# Substitutions in a nanobody designed against a deazaflavin-dependent nitroreductase

The target, a deazaflavin-dependent nitroreductase from Actinomycetes (possibly one domain of it): MAYLRIDGKLIVIGSFAGADVNPAWVHNLRANPAAHVEIGTESFDVIARELPPAERDAAFPKITAAAPGFGDYQAKTTRVIPLFELQPTN

The starting nanobody: QVQLVESGGGLVQAGGSLRLSCAASESIYRFIVMGWFRQAPGPEREFVATIFFGDLMKYYRNSVKGRFTISRDNAKNTVYLQMNNMKPEDTAVYYCAADAHDEEDPPDEEYYWGQGTQVTVSS

Residues are numbered sequentially along each chain, without an antibody numbering scheme. All structures and binding outcomes here are computed, and experiments might show something different.

The site on the target comprises a helix running from Ala24 to Leu29, a strand carrying Ala35 to Ile39, the N-terminus, and a loop around Phe16. The nanobody's CDR2 and adjoining framework lie along the strand, while CDR3 faces the helix and loop. Each trial makes substitutions in the template, the best design so far, and is compared with it.

## M57F+D99T

Met57 in CDR2 packs against target Val12, Val37 and Ile39. Asp99 in CDR3 touches target Pro23 and hydrogen-bonds to the backbone of Ala24 and Trp25. Predicted affinity decreases sharply, and no reliable pose emerges. A rigid ring may fit poorly at 57, or threonine may be too short to reach the backbone, but the effects cannot be separated.

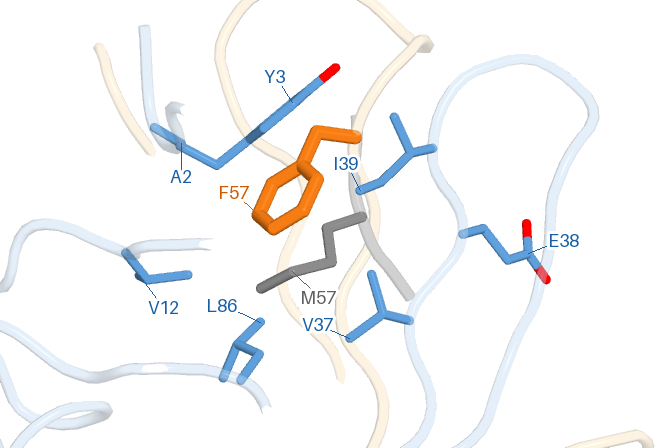
M57F near target Val12, Val37 and Ile39, with the old side chain gray, the new one orange and target residues blue. Here and below, any dashes link polar atoms that lie close in one sampled model; a bond that most other predictions lack is treated as absent in the text.

## Y59P+D108E

Tyr59 in CDR2 rests on target Leu29, Ala35 and Val37 and hydrogen-bonds to the backbone of Asn32 and Pro33. Asp108 in CDR3 only grazes target Val21 and Asn22. The pair brings a large decrease in predicted affinity and leaves the binding mode uncertain. Proline is the likelier culprit, since it removes both ring and hydroxyl and constrains the backbone, though it is not tested alone.

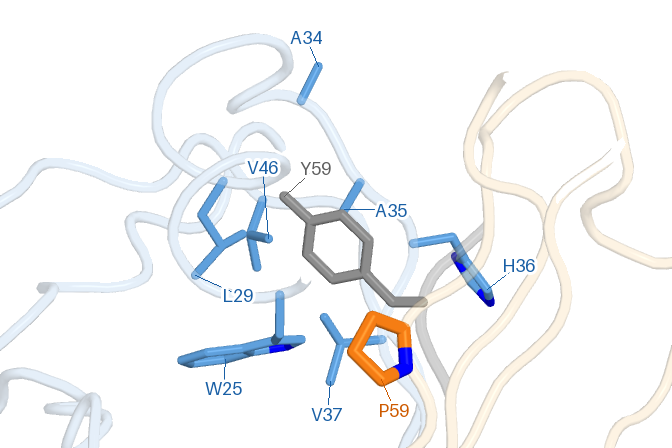
Y59P near target Leu29, Ala35 and Val37.

## D108I

Here the nanobody's Asp108, with its light touch on target Val21 and Asn22, is replaced alone. Predicted affinity decreases steeply. Ile108 makes no lasting contact, the pose shifts, and the nanobody's Tyr59 and Asp99 each lose a hydrogen bond. So marginal a contact hardly explains this; perhaps the β-branched side chain reshapes CDR3.

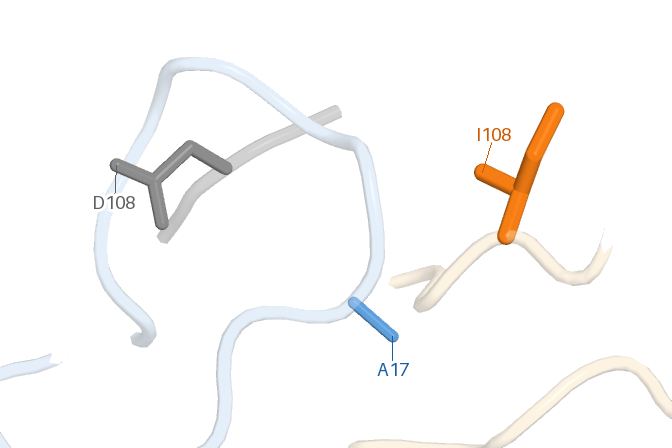
D108I with target Ala17.

## M57G

This trial removes the side chain of the nanobody's Met57, which covers target Val12, Val37 and Ile39. The decrease in predicted affinity is large, and the nanobody cannot be placed with confidence. Glycine probably leaves this hydrophobic patch unfilled while loosening the CDR2 backbone.

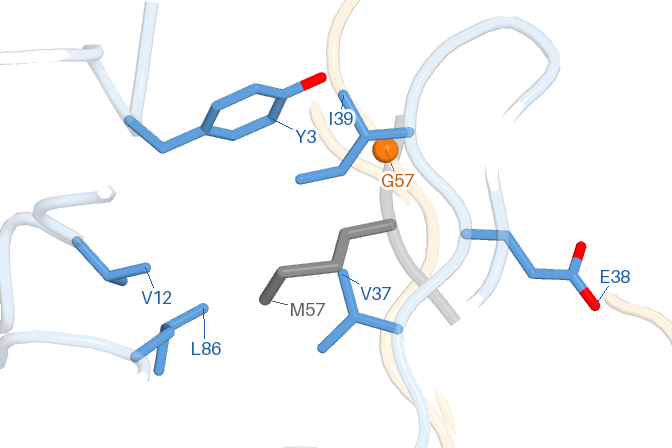
M57G near target Val12, Val37, Ile39 and Leu86.

## H101N

His101 in CDR3 packs against target Phe16. With asparagine, predicted affinity is essentially unchanged. Asn101 only brushes Phe16, suggesting that the histidine contact contributes little. The template keeps histidine.

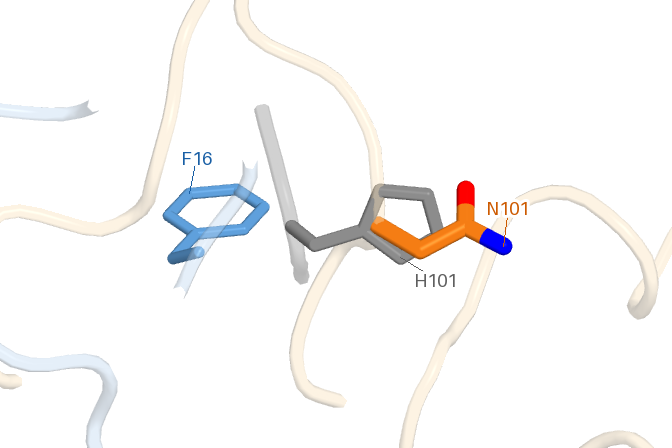
H101N beside target Phe16.

## E109V

Glu109 in CDR3 lies against His27 on the target's helix. Predicted affinity decreases. Val109 has no persistent contact, and in the shifted pose the nanobody's Tyr59 loses both hydrogen bonds to the target backbone. Valine plausibly lacks the reach and polarity that suit the histidine.

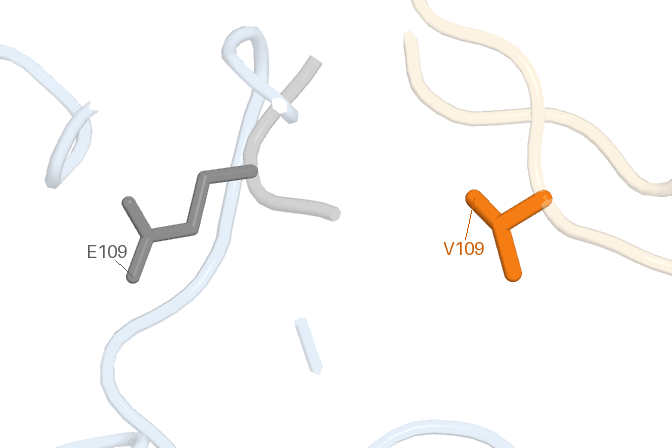
E109V, with no target residue drawn.

## P106R+Y111H

Within CDR3, Pro106 has no regular target contact, whereas Tyr111 packs on target Ala24 and Asn28. A large decrease in predicted affinity follows. The pose changes, placing His111 against target Ala17 and Ala19, while Arg106 finds no partner. Losing proline may loosen the loop, or the smaller ring may hold the helix poorly.

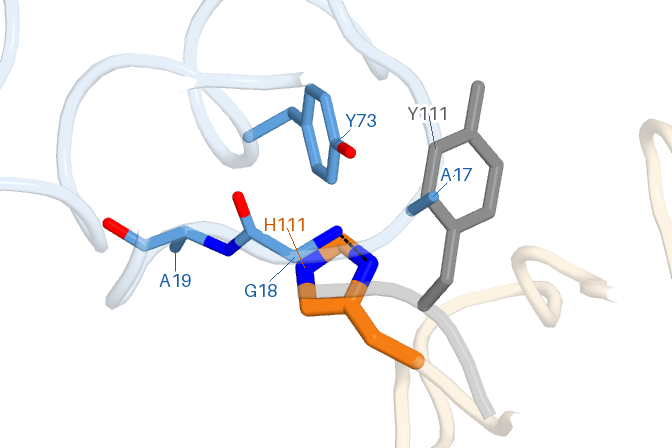
Y111H near target Ala17, Gly18 and Ala19.

## H101V+Y111T

Two CDR3 rings are replaced: His101, on target Phe16, and Tyr111, on target Ala24 and Asn28. Predicted affinity decreases. Val101 touches both Phe16 and Ala17, but Thr111 retains only Ala24. Reduced coverage of the helix could outweigh the added loop contact, although either substitution may be responsible.

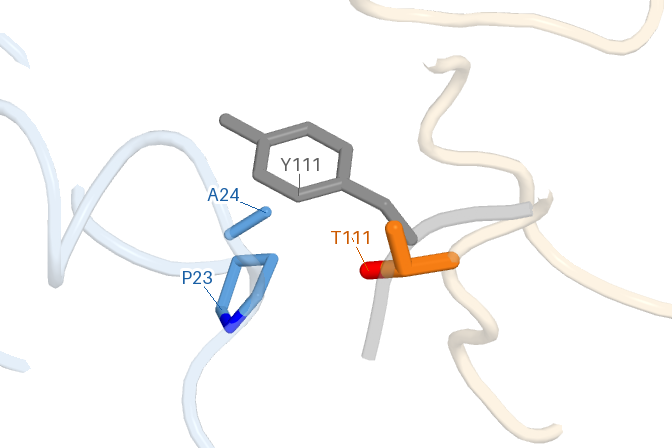
Y111T near target Pro23 and Ala24.

## P106S+Y111R

The nanobody's Pro106, clear of the target, changes together with Tyr111, which meets target Ala24 and Asn28. Predicted affinity decreases greatly. Ser106 stays unengaged, while Arg111 touches Ala24 and hydrogen-bonds to the backbone of target Asn22. The accompanying shift in pose costs the nanobody's Tyr59 its hydrogen bonds and brings its Asp108 near the like-charged target Asp20, which may outweigh the new bond.

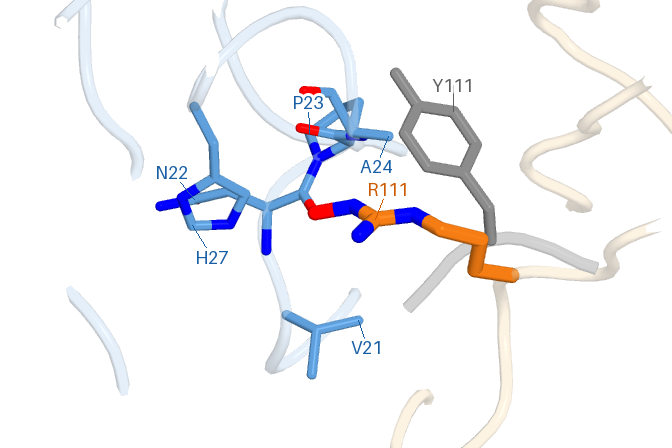
Y111R near target Asn22, Ala24 and His27.

## H101Y+D108M

In CDR3, His101 contacts target Phe16, and Asp108 skims target Val21 and Asn22. Predicted affinity increases, and this design becomes the template. Tyr101 packs on both Phe16 and Ala17, while Met108 lightly touches Phe16, Val21 and Asn22. The nanobody also gains contacts from Met57 to target Tyr3 and from Glu109 to target Asn22. A larger ring and a flexible, unbranched side chain may suit this partly hydrophobic loop, but their shares of the gain are unresolved.

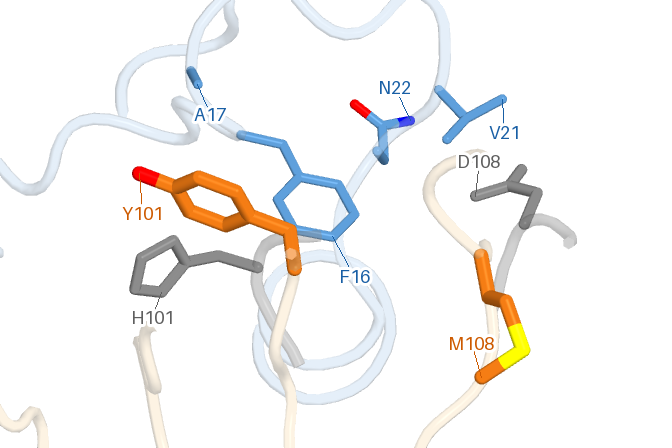
H101Y+D108M with target Phe16, Ala17, Val21 and Asn22.

## A100N

Ala100 in CDR3 sits at the edge of target Phe16. Asparagine produces a large decrease in predicted affinity. Asn100 has no stable contact, the pose moves, and the nanobody's Val33 trades target Trp25 for Phe16. A polar amide may be hard to accommodate at this point in CDR3.

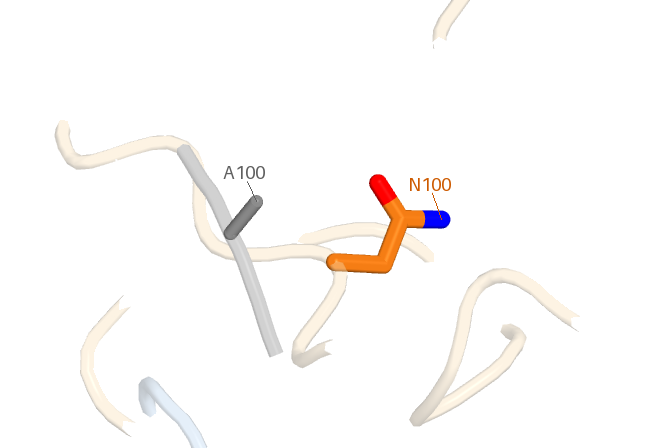
A100N, with no target residue drawn.

## T50H

Thr50 in CDR2 makes only glancing contact with target Asn28. Predicted affinity increases, so His50 joins Tyr101 and Met108 in the template. The histidine lightly touches target Trp25 as well as Asn28. It may fill space beside the helix, though such faint contacts do not fully explain the gain.

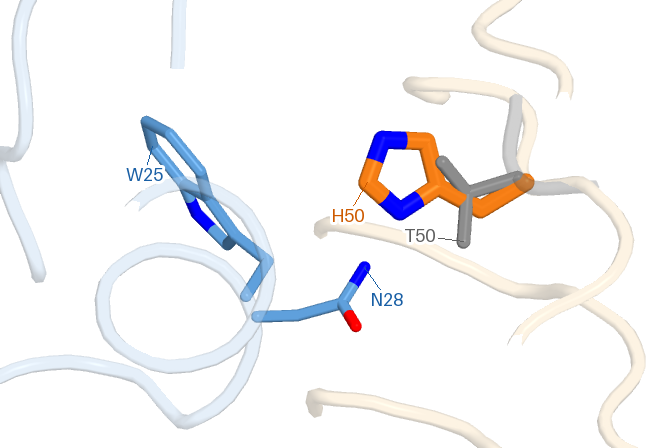
T50H beside target Trp25 and Asn28.

## Y101L

The nanobody's Tyr101 packs on target Phe16 and Ala17. With leucine in its place, predicted affinity decreases. Leu101 merely grazes both residues, and more distant contacts disappear, including a hydrogen bond from the nanobody's Asp55 to the backbone of target Tyr3. This suggests that tyrosine's broad ring offers something that hydrophobicity alone does not.

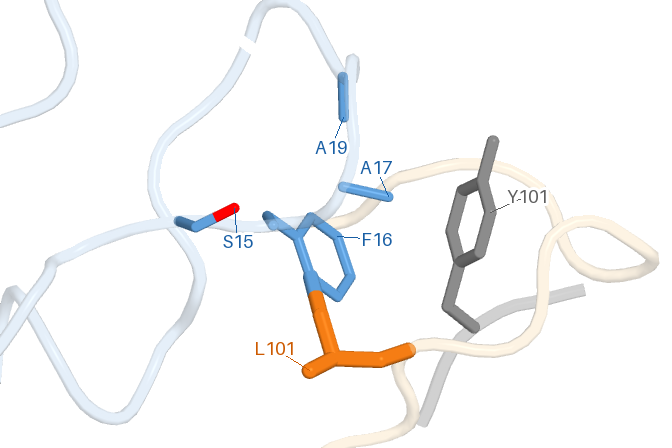
Y101L near target Phe16, Ala17 and Ala19.

## D55F+E109Y

Asp55 in CDR2 packs on target Met1, Ala2 and Tyr3 and hydrogen-bonds to the Tyr3 backbone. Glu109 in CDR3 now contacts target Val21, Asn22 and His27, hydrogen-bonding to the histidine. Predicted affinity decreases substantially. Phe55 keeps the packing, Tyr109 only brushes target Asn22, Ala24 and His27, and both hydrogen bonds are gone. The rings apparently cannot replace those polar interactions, though the cost of each is unknown.

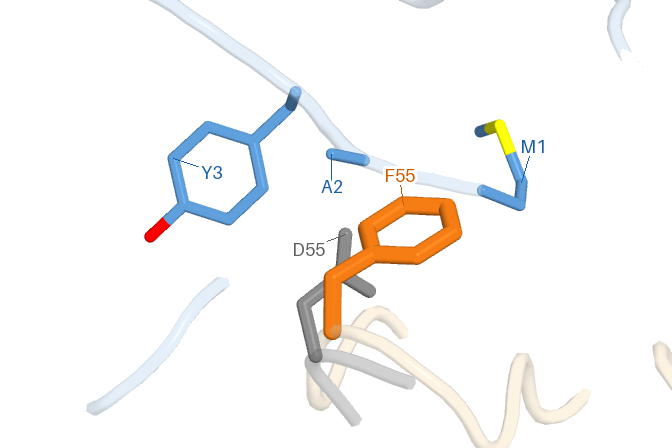
D55F with target Met1, Ala2 and Tyr3.

## A100S

Serine adds a hydroxyl to the nanobody's Ala100, which lies just within reach of target Phe16. The result is a decrease in predicted affinity. Ser100 keeps that faint contact, but the nanobody's Met57 loses target Leu86 and its Glu109 loses target Asn22. As with asparagine, polarity seems unwelcome here.

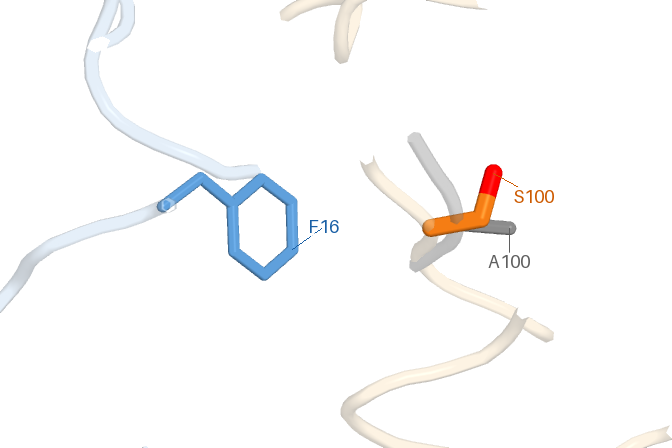
A100S beside target Phe16.

## Y111W

In this template, the nanobody's Tyr111 rests on target Ala24 and Trp25. Predicted affinity decreases with the larger ring. Trp111 keeps both contacts and adds target Asn28, to which the nanobody's His50 now hydrogen-bonds, while its Glu109 loses target Asn22. The added contacts do not account for the outcome; the bulkier indole may strain CDR3.

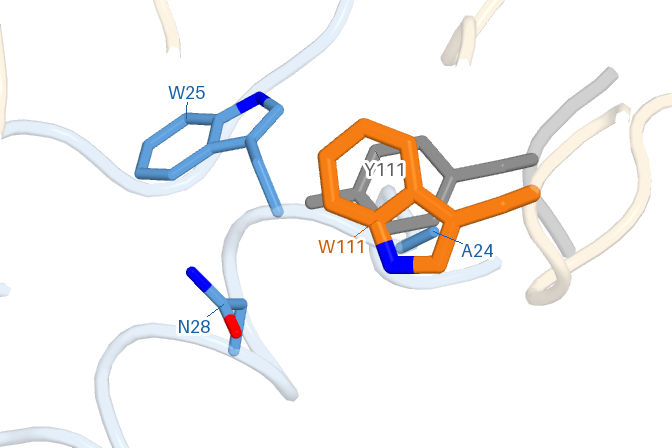
Y111W with target Ala24, Trp25 and Asn28.

## H50T+E109I

The nanobody's His50, lightly touching target Trp25 and Asn28, reverts to threonine. Glu109, which packs on target Val21 and Asn22 and hydrogen-bonds to His27, becomes isoleucine. Predicted affinity decreases sharply, with no dependable pose. Both probably contribute, since threonine fares worse than histidine at 50 and the similar E109V is unfavorable alone.

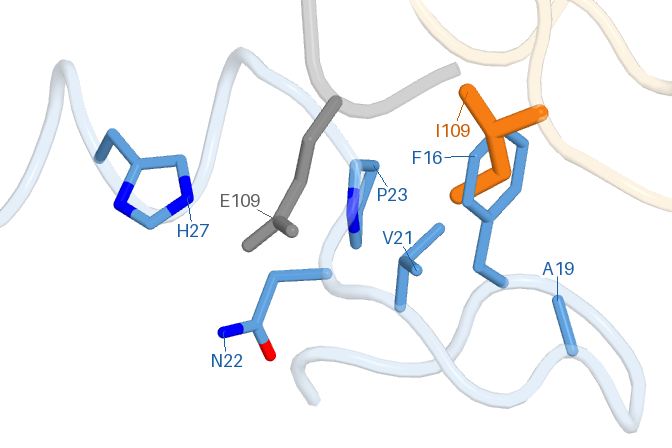
E109I near target Val21, Asn22 and His27.

## A100V

Valine enlarges the nanobody's Ala100, at the margin of target Phe16, without adding polarity. Predicted affinity holds about level, and the template keeps alanine. Val100 still makes only slight contact with Phe16. Together with the serine and asparagine results, this suggests that polarity matters more here than a modest increase in size.

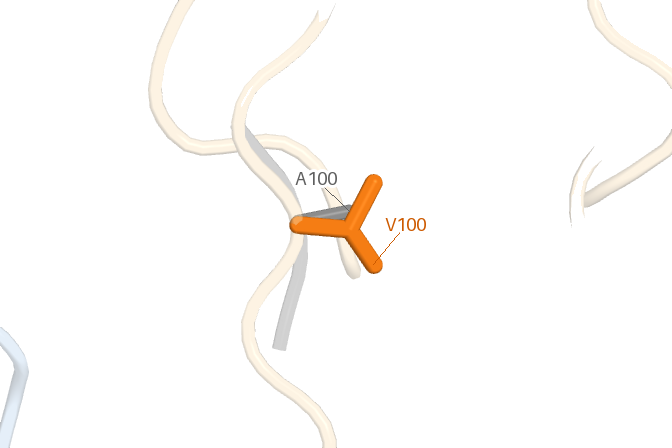
A100V, with no target residue drawn.

## The resulting design

The best design carries T50H+H101Y+D108M. It has a confidently modelled interface and a large increase in predicted affinity over the starting nanobody.

Its sequence: QVQLVESGGGLVQAGGSLRLSCAASESIYRFIVMGWFRQAPGPEREFVAHIFFGDLMKYYRNSVKGRFTISRDNAKNTVYLQMNNMKPEDTAVYYCAADAYDEEDPPMEEYYWGQGTQVTVSS

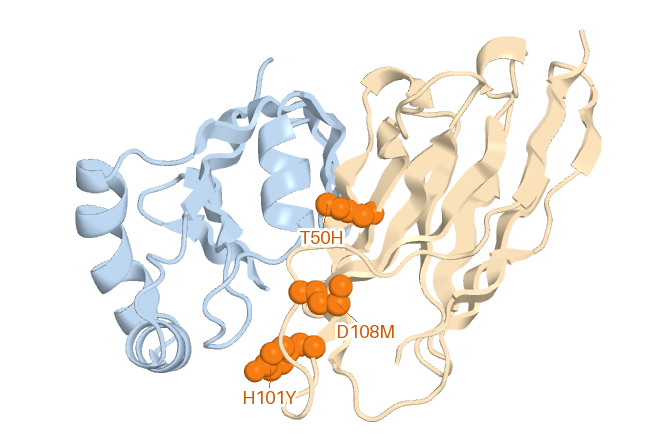
The whole complex, with the target pale blue, the nanobody pale orange and side chains that differ from the start as orange spheres.

## What this target wants from a binder

Along the target's strand, the predictions favor a hydrophobic side chain like the nanobody's Met57 against target Val37 and Ile39, with Tyr59 supplying a ring and hydrogen bonds nearby. The nanobody's Lys58 and Tyr60 pair backbone to backbone with target Glu38 and His36, and its Lys65 forms a salt bridge with target Asp45, although these three positions go untested.

Around the target's helix and loop, the predictions favor a nanobody with histidine at 50, tyrosine at 101 and 111, glutamate at 109 to meet target His27, and a small nonpolar residue at 100. Its Asp55 and Asp99 hydrogen-bond to the target backbone and appear worth keeping, as does Pro106, but each is changed only in a pair. Likewise, Met108 is supported only alongside Tyr101.

The predictions disfavor glycine at 57, serine or asparagine at 100, leucine at 101, isoleucine at 108, valine at 109 and tryptophan at 111. An added contact is not enough in itself: several variants gain one while disturbing others, and their predicted affinity decreases.